Reshaping a minibinder against Aquimarina acylphosphatase

The starting design is a helical minibinder of 87 residues with no reliably modelled position on its target, an acylphosphatase from Aquimarina. All structures and binding effects described here are predicted by computation rather than measured in a laboratory.

Target sequence: MTKHYNITVKGIVQGVWYRKNTLEKAKQLNINGFVMNMPNGDVYVEAEGTSKQLNDLLEWCATGPEFAQVDTVSFEESHMKSFTDFEIRH

Starting design: SKSRRSRRELRRRIAKRIRELLELIKKLKKRIKNGKDSEEIKRLPREIFKVFKELYKEVRESGDEEFQEIFNILADEYDELMDKVRP

A model of the two together, with the target as the first chain:
Amino acid sequence: MTKHYNITVKGIVQGVWYRKNTLEKAKQLNINGFVMNMPNGDVYVEAEGTSKQLNDLLEWCATGPEFAQVDTVSFEESHMKSFTDFEIRH
Amino acid sequence: SKSRRSRRELRRRIAKRIRELLELIKKLKKRIKNGKDSEEIKRLPREIFKVFKELYKEVRESGDEEFQEIFNILADEYDELMDKVRP
């Protein structure tokens, strides 16, 4: 069963290549959605996949790429938007 | 006062670090155009990340919304540059 998560990543997460690495991880996990940098310094992700795929993504988000310092990862389940790929948004 | 002097010093440091970051990104862009396997293309991203980490801390400490906006723009532009570069 496919679910939709809205994910917020706080910390030193912009300027550390977070978006590209999220895209690569999402493609590895077969997750559709998007990732973007927020004006307040957060990284925001919407992701659609199975519970296992999404939990694996959440686990990765808590670590992030090498130079990231992740303070918190939070999420909420929301309605499906039926994304067909994973993209970086601006 | 001590608080006012500390804030002025912090803002001066932020401005200097922004200039340092711009110069490093400019160097990286130039090396990407001219060569692909140079040691600088491997080393510069690490140096740039160190500057971004320090700038992030300083901008947050300042509480200055204008510096936060400048930081966000620079971080987004650099992330876009790196999105195009093979690891």

Each trial modifies the working design, meaning the best so far, and is compared with it. Replacements carry forward only when predicted binding improves. Residues belong to the binder unless marked as the target's.

Trial 1 makes F49D in helix 2 and D79E in helix 3, where neither original residue has dependable contacts. Predicted binding is weaker. The binder's placement stays uncertain, so contacts cannot explain the loss.

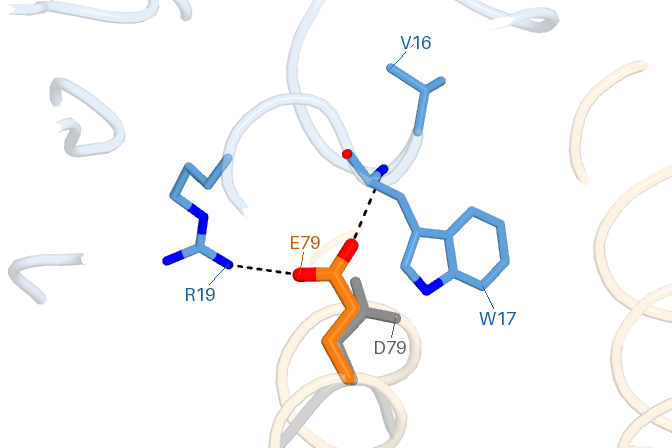
D79E near target V16, W17 and R19, with the old binder laid onto the new pose (old side chain gray, new orange, target residues blue). Dashes in these pictures mark polar contacts in a single prediction; some don't hold up in repeat predictions, and the text doesn't count them.

Trial 2 pairs F49H with V59T, both in helix 2 and without established partners. Predicted binding is about the same, and these more polar side chains leave the binder unsettled on the target.

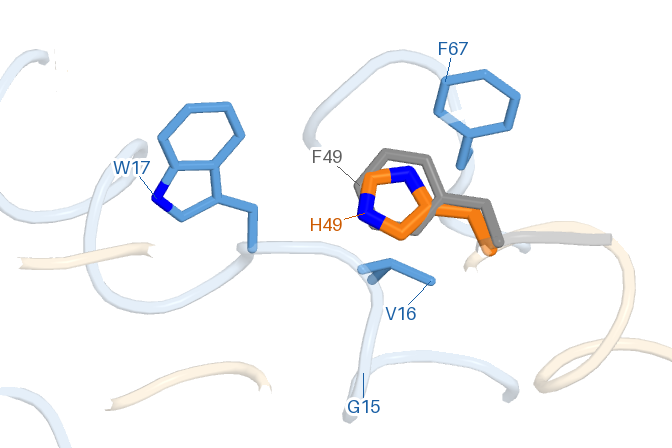
F49H near target G15, V16, W17 and F67.

Trial 3 tries F49M alone, exchanging the same aromatic ring for a flexible hydrophobic chain. This variant is expected to be a weaker binder. The ring may matter, but there is no trustworthy pose to show why.

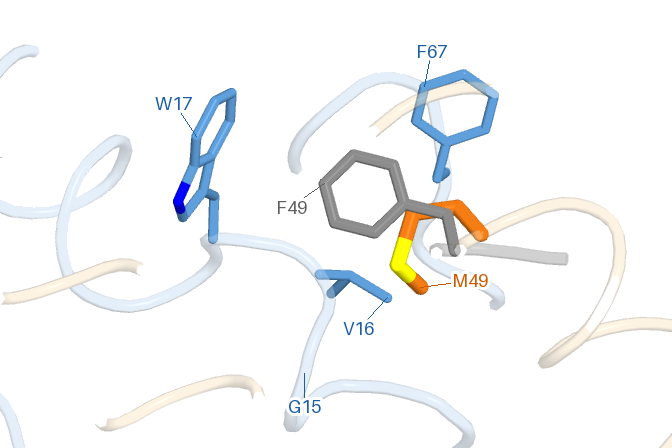
F49M near target G15, V16, W17 and F67.

Trial 4 makes Q68W in helix 3, replacing a glutamine whose contacts are uncertain. Predicted binding is stronger, and this becomes the working design. The binder now takes a defined position, with W68 against target N40 and G41. Glycine leaves its backbone exposed, so a broad indole ring can plausibly lie there and anchor the helix.

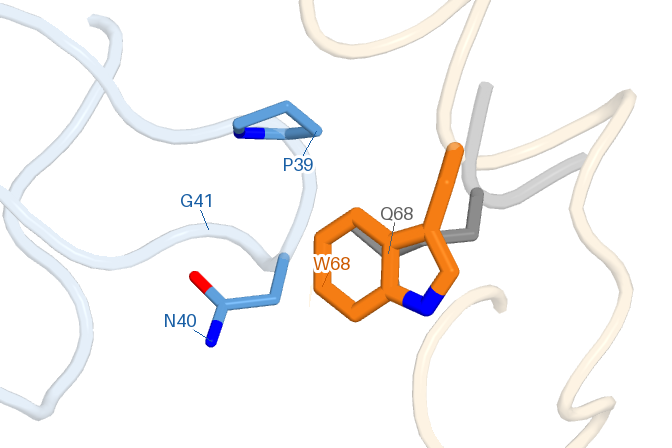
Q68W near target P39, N40 and G41.

Trial 5 combines K42H and F49H in helix 2. K42 has no consistent partner, while F49 rests on target V16 and F67. Predicted binding is weaker, and the defined pose is lost. Disturbing that hydrophobic contact could be responsible, but the effect of K42H cannot be separated out.

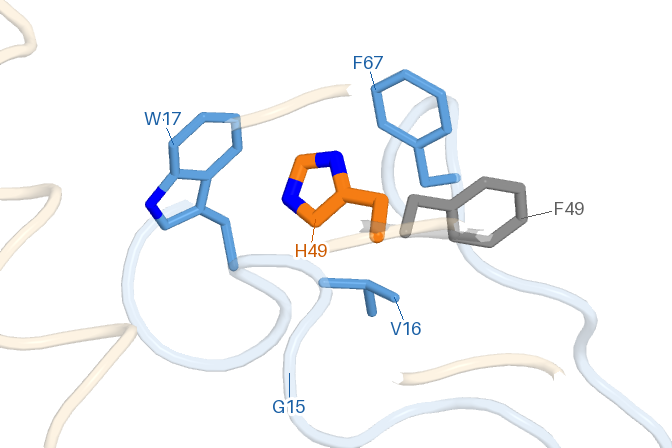
F49H beside target G15, V16, W17 and F67.

Trial 6 makes F49W, Y56S, F71Y and N72F. In helix 2, F49 touches target V16 and F67, and Y56 lies against target G11 and I12, hydrogen bonding to the glycine's backbone. In helix 3, F71 grazes target Q14, while N72 hydrogen bonds to target Q14 and the target M38 backbone and touches target P39. The result is expected to be a weaker binder. Its placement becomes uncertain, perhaps because hydrogen bonding groups are lost or shortened while bulk is added elsewhere, though no single replacement can be blamed.

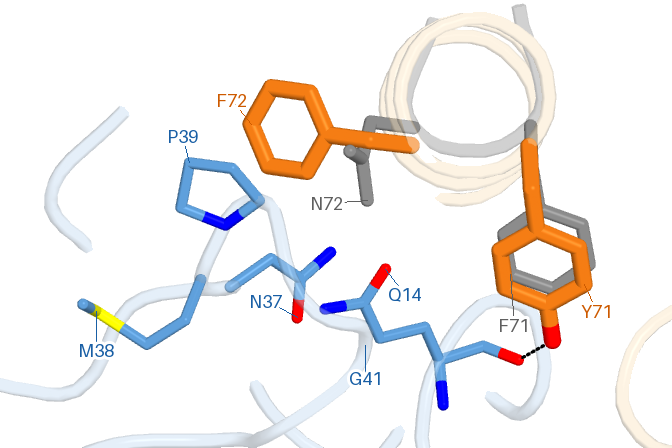
N72F and F71Y near target Q14, N37, M38, P39 and G41.

Trial 7 makes Y78I in helix 3 and R86Y in the following loop. Y78 only brushes target G15, and R86 lies against target W17. Predicted binding is far stronger, and both replacements are kept. I78 fits against target G15, while Y86 meets target W17. Elsewhere, K53 gains a hydrogen bond to target Q69, and D79 trades its packing against target W17 for contact with target G15 and a hydrogen bond to the target V16 backbone. The smaller isoleucine may let the helix seat more closely while tyrosine gives the tryptophan an aromatic partner, but the credit belongs to the pair.

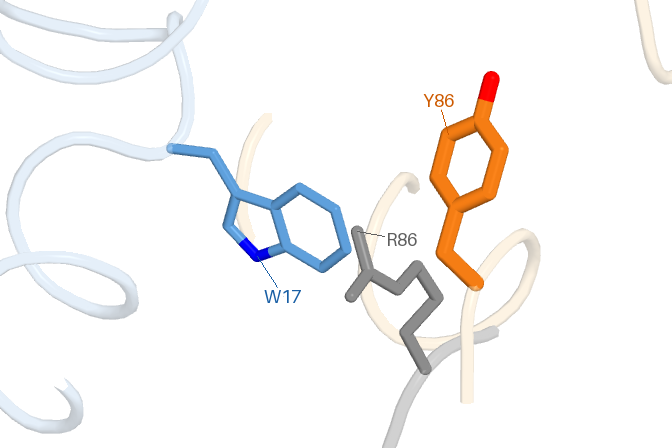
R86Y beside target W17.

Trial 8 makes V85I, enlarging a helix 3 residue with no persistent target contact. Predicted binding is essentially unchanged. I85 also finds no partner, and the bond from D79 to the target V16 backbone disappears without evident cost.

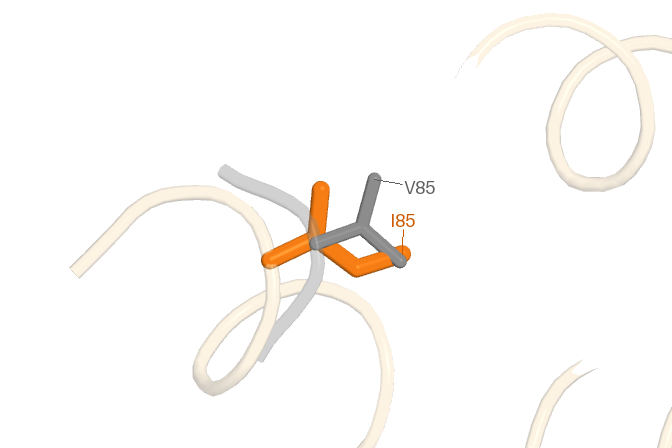
V85I, with no target residue close enough to draw.

Trial 9 makes F49H alone, replacing the ring that rests on target V16 and F67. Predicted binding is stronger, and H49 joins the working design. Histidine preserves both contacts and adds a hydrogen bond to the target G15 backbone, which likely explains the gain. The same replacement appeared in trials 2 and 5 without improvement, so its benefit may require an already well seated interface, or its companions there may have masked it.

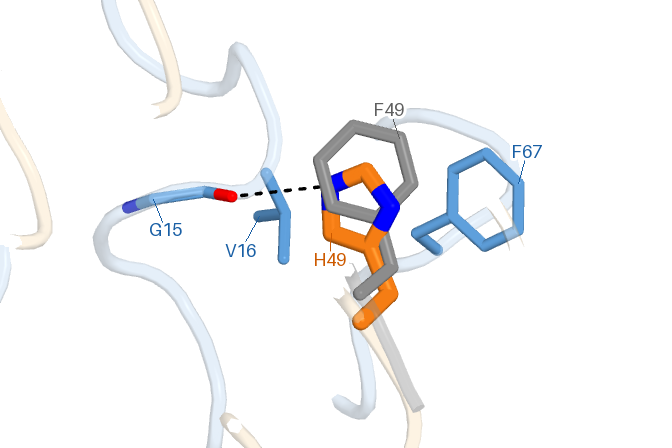
F49H near target G15, V16 and F67.

Trial 10 makes R4P in helix 1, at a position that does not steadily engage the target. Predicted binding hardly moves. P4 is likewise outside the interface. A salt bridge between R46 and target E66 is lost, suggesting that it contributes little.

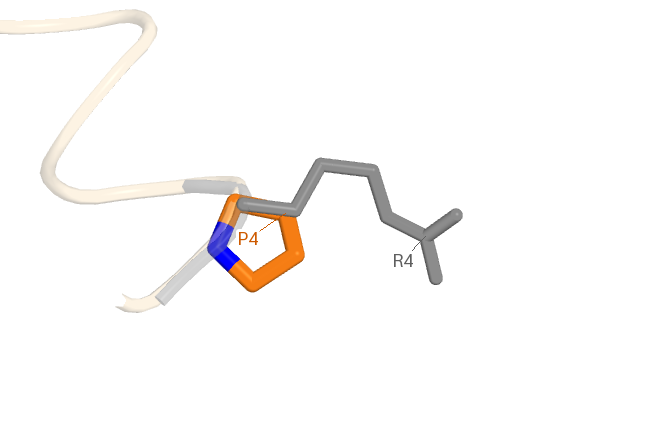
R4P, with no target residue near enough to show.

Trial 11 makes Y56F, removing the hydroxyl from the tyrosine that covers target G11 and I12 and bonds to the glycine's backbone. Predicted binding stays about level. F56 keeps the packing without the hydrogen bond, so the ring probably matters more than the hydroxyl. The working design retains Y56.

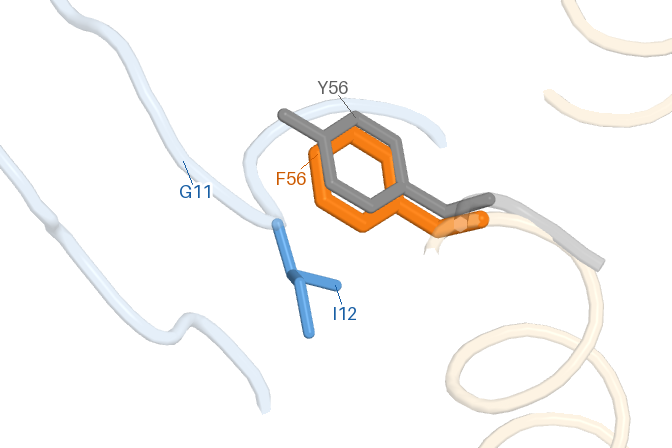
Y56F beside target G11 and I12.

Trial 12 combines H49M, Y56N, A75T and D83Y. H49 engages target G15, V16 and F67, and Y56 engages target G11 and I12. In helix 3, A75 sits against target Q14, while D83 touches and hydrogen bonds to target W17 and forms a salt bridge with target K20. Predicted binding is far weaker. M49 touches target W17 and F67 but lacks histidine's backbone bond, and N56 keeps target I12 while bonding to the target Q14 backbone. T75 only skims target G15, R19 and N37, and Y83 has no stable partner. K53 gains a bond to the target F67 backbone, but W68, N72 and D79 lose interactions with target N40, Q14 and G15, respectively. Such widespread changes suggest that the replacements together shift the whole binder.

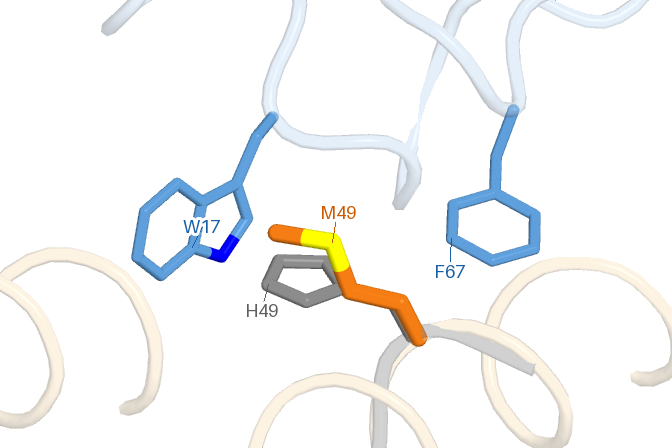
H49M near target W17 and F67, with the old binder laid onto the new pose.

Trial 13 makes P45L, F52L and Y56H in helix 2, and D76E in helix 3. P45 has no regular partner, F52 touches target G15, Y56 covers target G11 and I12, and D76 forms a salt bridge with target R19. This variant is expected to be a stronger binder, and all four replacements carry forward. L52 still meets target G15, and H56 keeps the target G11 backbone bond and target I12 packing. E76 retains the salt bridge and adds a hydrogen bond to target H90. R46 loses its bridge to target E66, and D83 its packing against target W17. Glutamate's longer reach may help, and L45, although off the interface, may steady the helix by replacing proline. Neither effect is isolated.

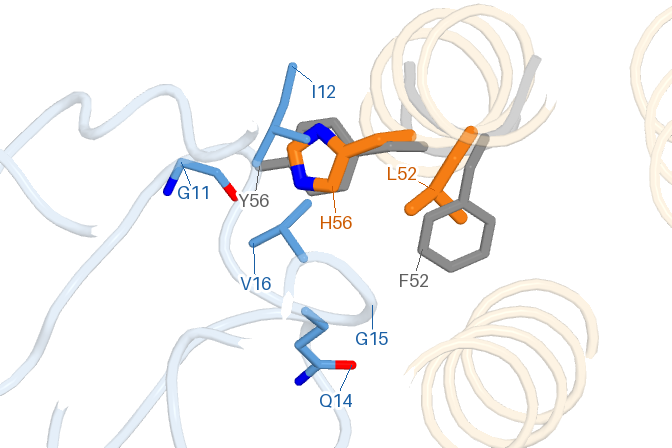
Y56H and F52L near target G11, I12, Q14, G15 and V16.

Trial 14 makes N72D, changing the amide that hydrogen bonds to target Q14 and rests on target P39 into a carboxylate. Predicted binding is far weaker. D72 loses both interactions and merely grazes target Q14. The two side chains are similar in size, so the likely causes are the missing hydrogen bond donor and the cost of bringing a charge into the interface.

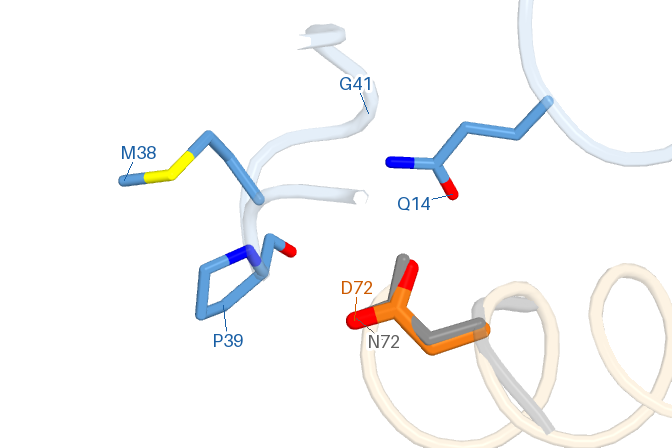
N72D near target Q14, M38, P39 and G41.

Trial 15 makes R46K in helix 2, where arginine lies against target F67. There is no appreciable change in predicted binding. Lysine makes the same contact, suggesting that either long side chain serves, and R46 stays.

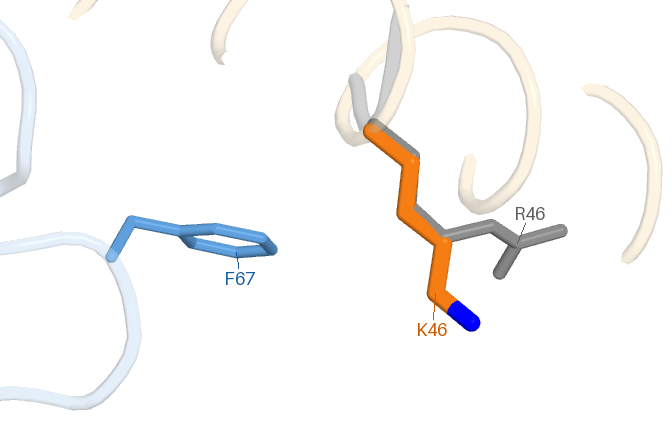
R46K beside target F67.

Trial 16 combines E76W with Y86R. E76 makes polar bonds to target R19 and H90, and Y86 leans on target W17. The variant is expected to be a far weaker binder. W76 touches the same partners without the salt bridge or hydrogen bond, and R86 still meets target W17. K53 also loses its bond to target Q69, and N72 its contact with target P39. Giving up the charge pair and giving up the aromatic pair could both contribute.

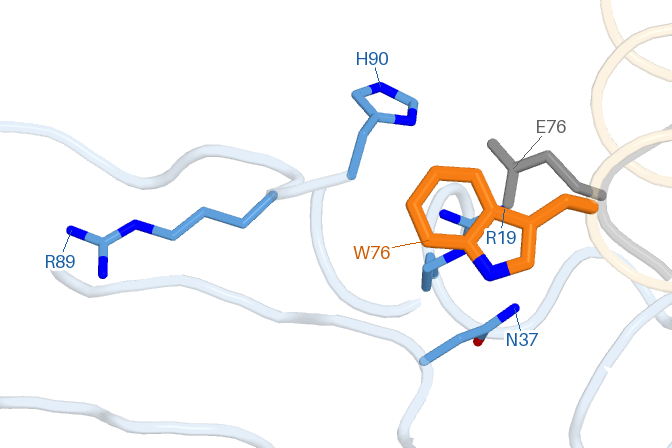
E76W near target R19, N37, R89 and H90.

The best design overall comes from trial 13 and carries P45L, F49H, F52L, Y56H, Q68W, D76E, Y78I and R86Y. Its interface is confidently modelled, and its predicted binding is far stronger than that of the starting design.

Final design: SKSRRSRRELRRRIAKRIRELLELIKKLKKRIKNGKDSEEIKRLLREIHKVLKELHKEVRESGDEEFWEIFNILAEEIDELMDKVYP

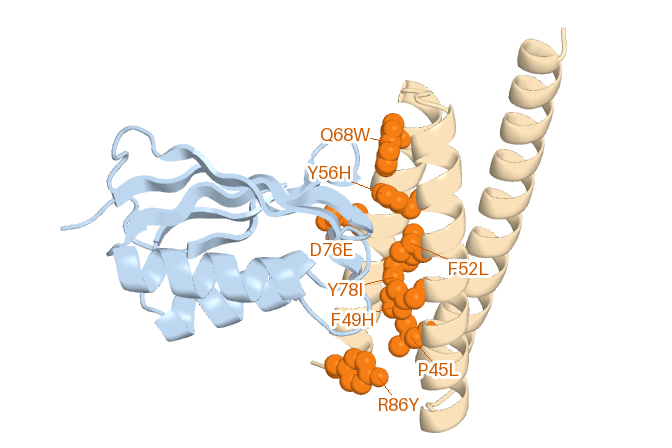
The whole final complex, with the target pale blue, the binder pale orange and side chains that differ from the start as orange spheres.

The predictions favor a binder that lays helices 2 and 3 along the target's Q14 to W17 loop. The clearest preferences are tryptophan at 68 against target N40 and G41, a neutral amide at 72 for target Q14, and, once the binder is seated, histidine at 49 to combine packing with a bond to the target G15 backbone.

With less certainty, they favor a ring at 56 beside target I12, aliphatic residues at 52 and 78 over target G15, a small residue at 75, and an aromatic at 86 that joins M82 and D83 around target W17. Acidic residues at 76 and 79 complement target R19, while K53 and R60 pair with target Q69 and D71. The predictions argue against aspartate at 72 and, more tentatively, against losing the ring at 49 or replacing the acids at 76 and 83 with bulky aromatics.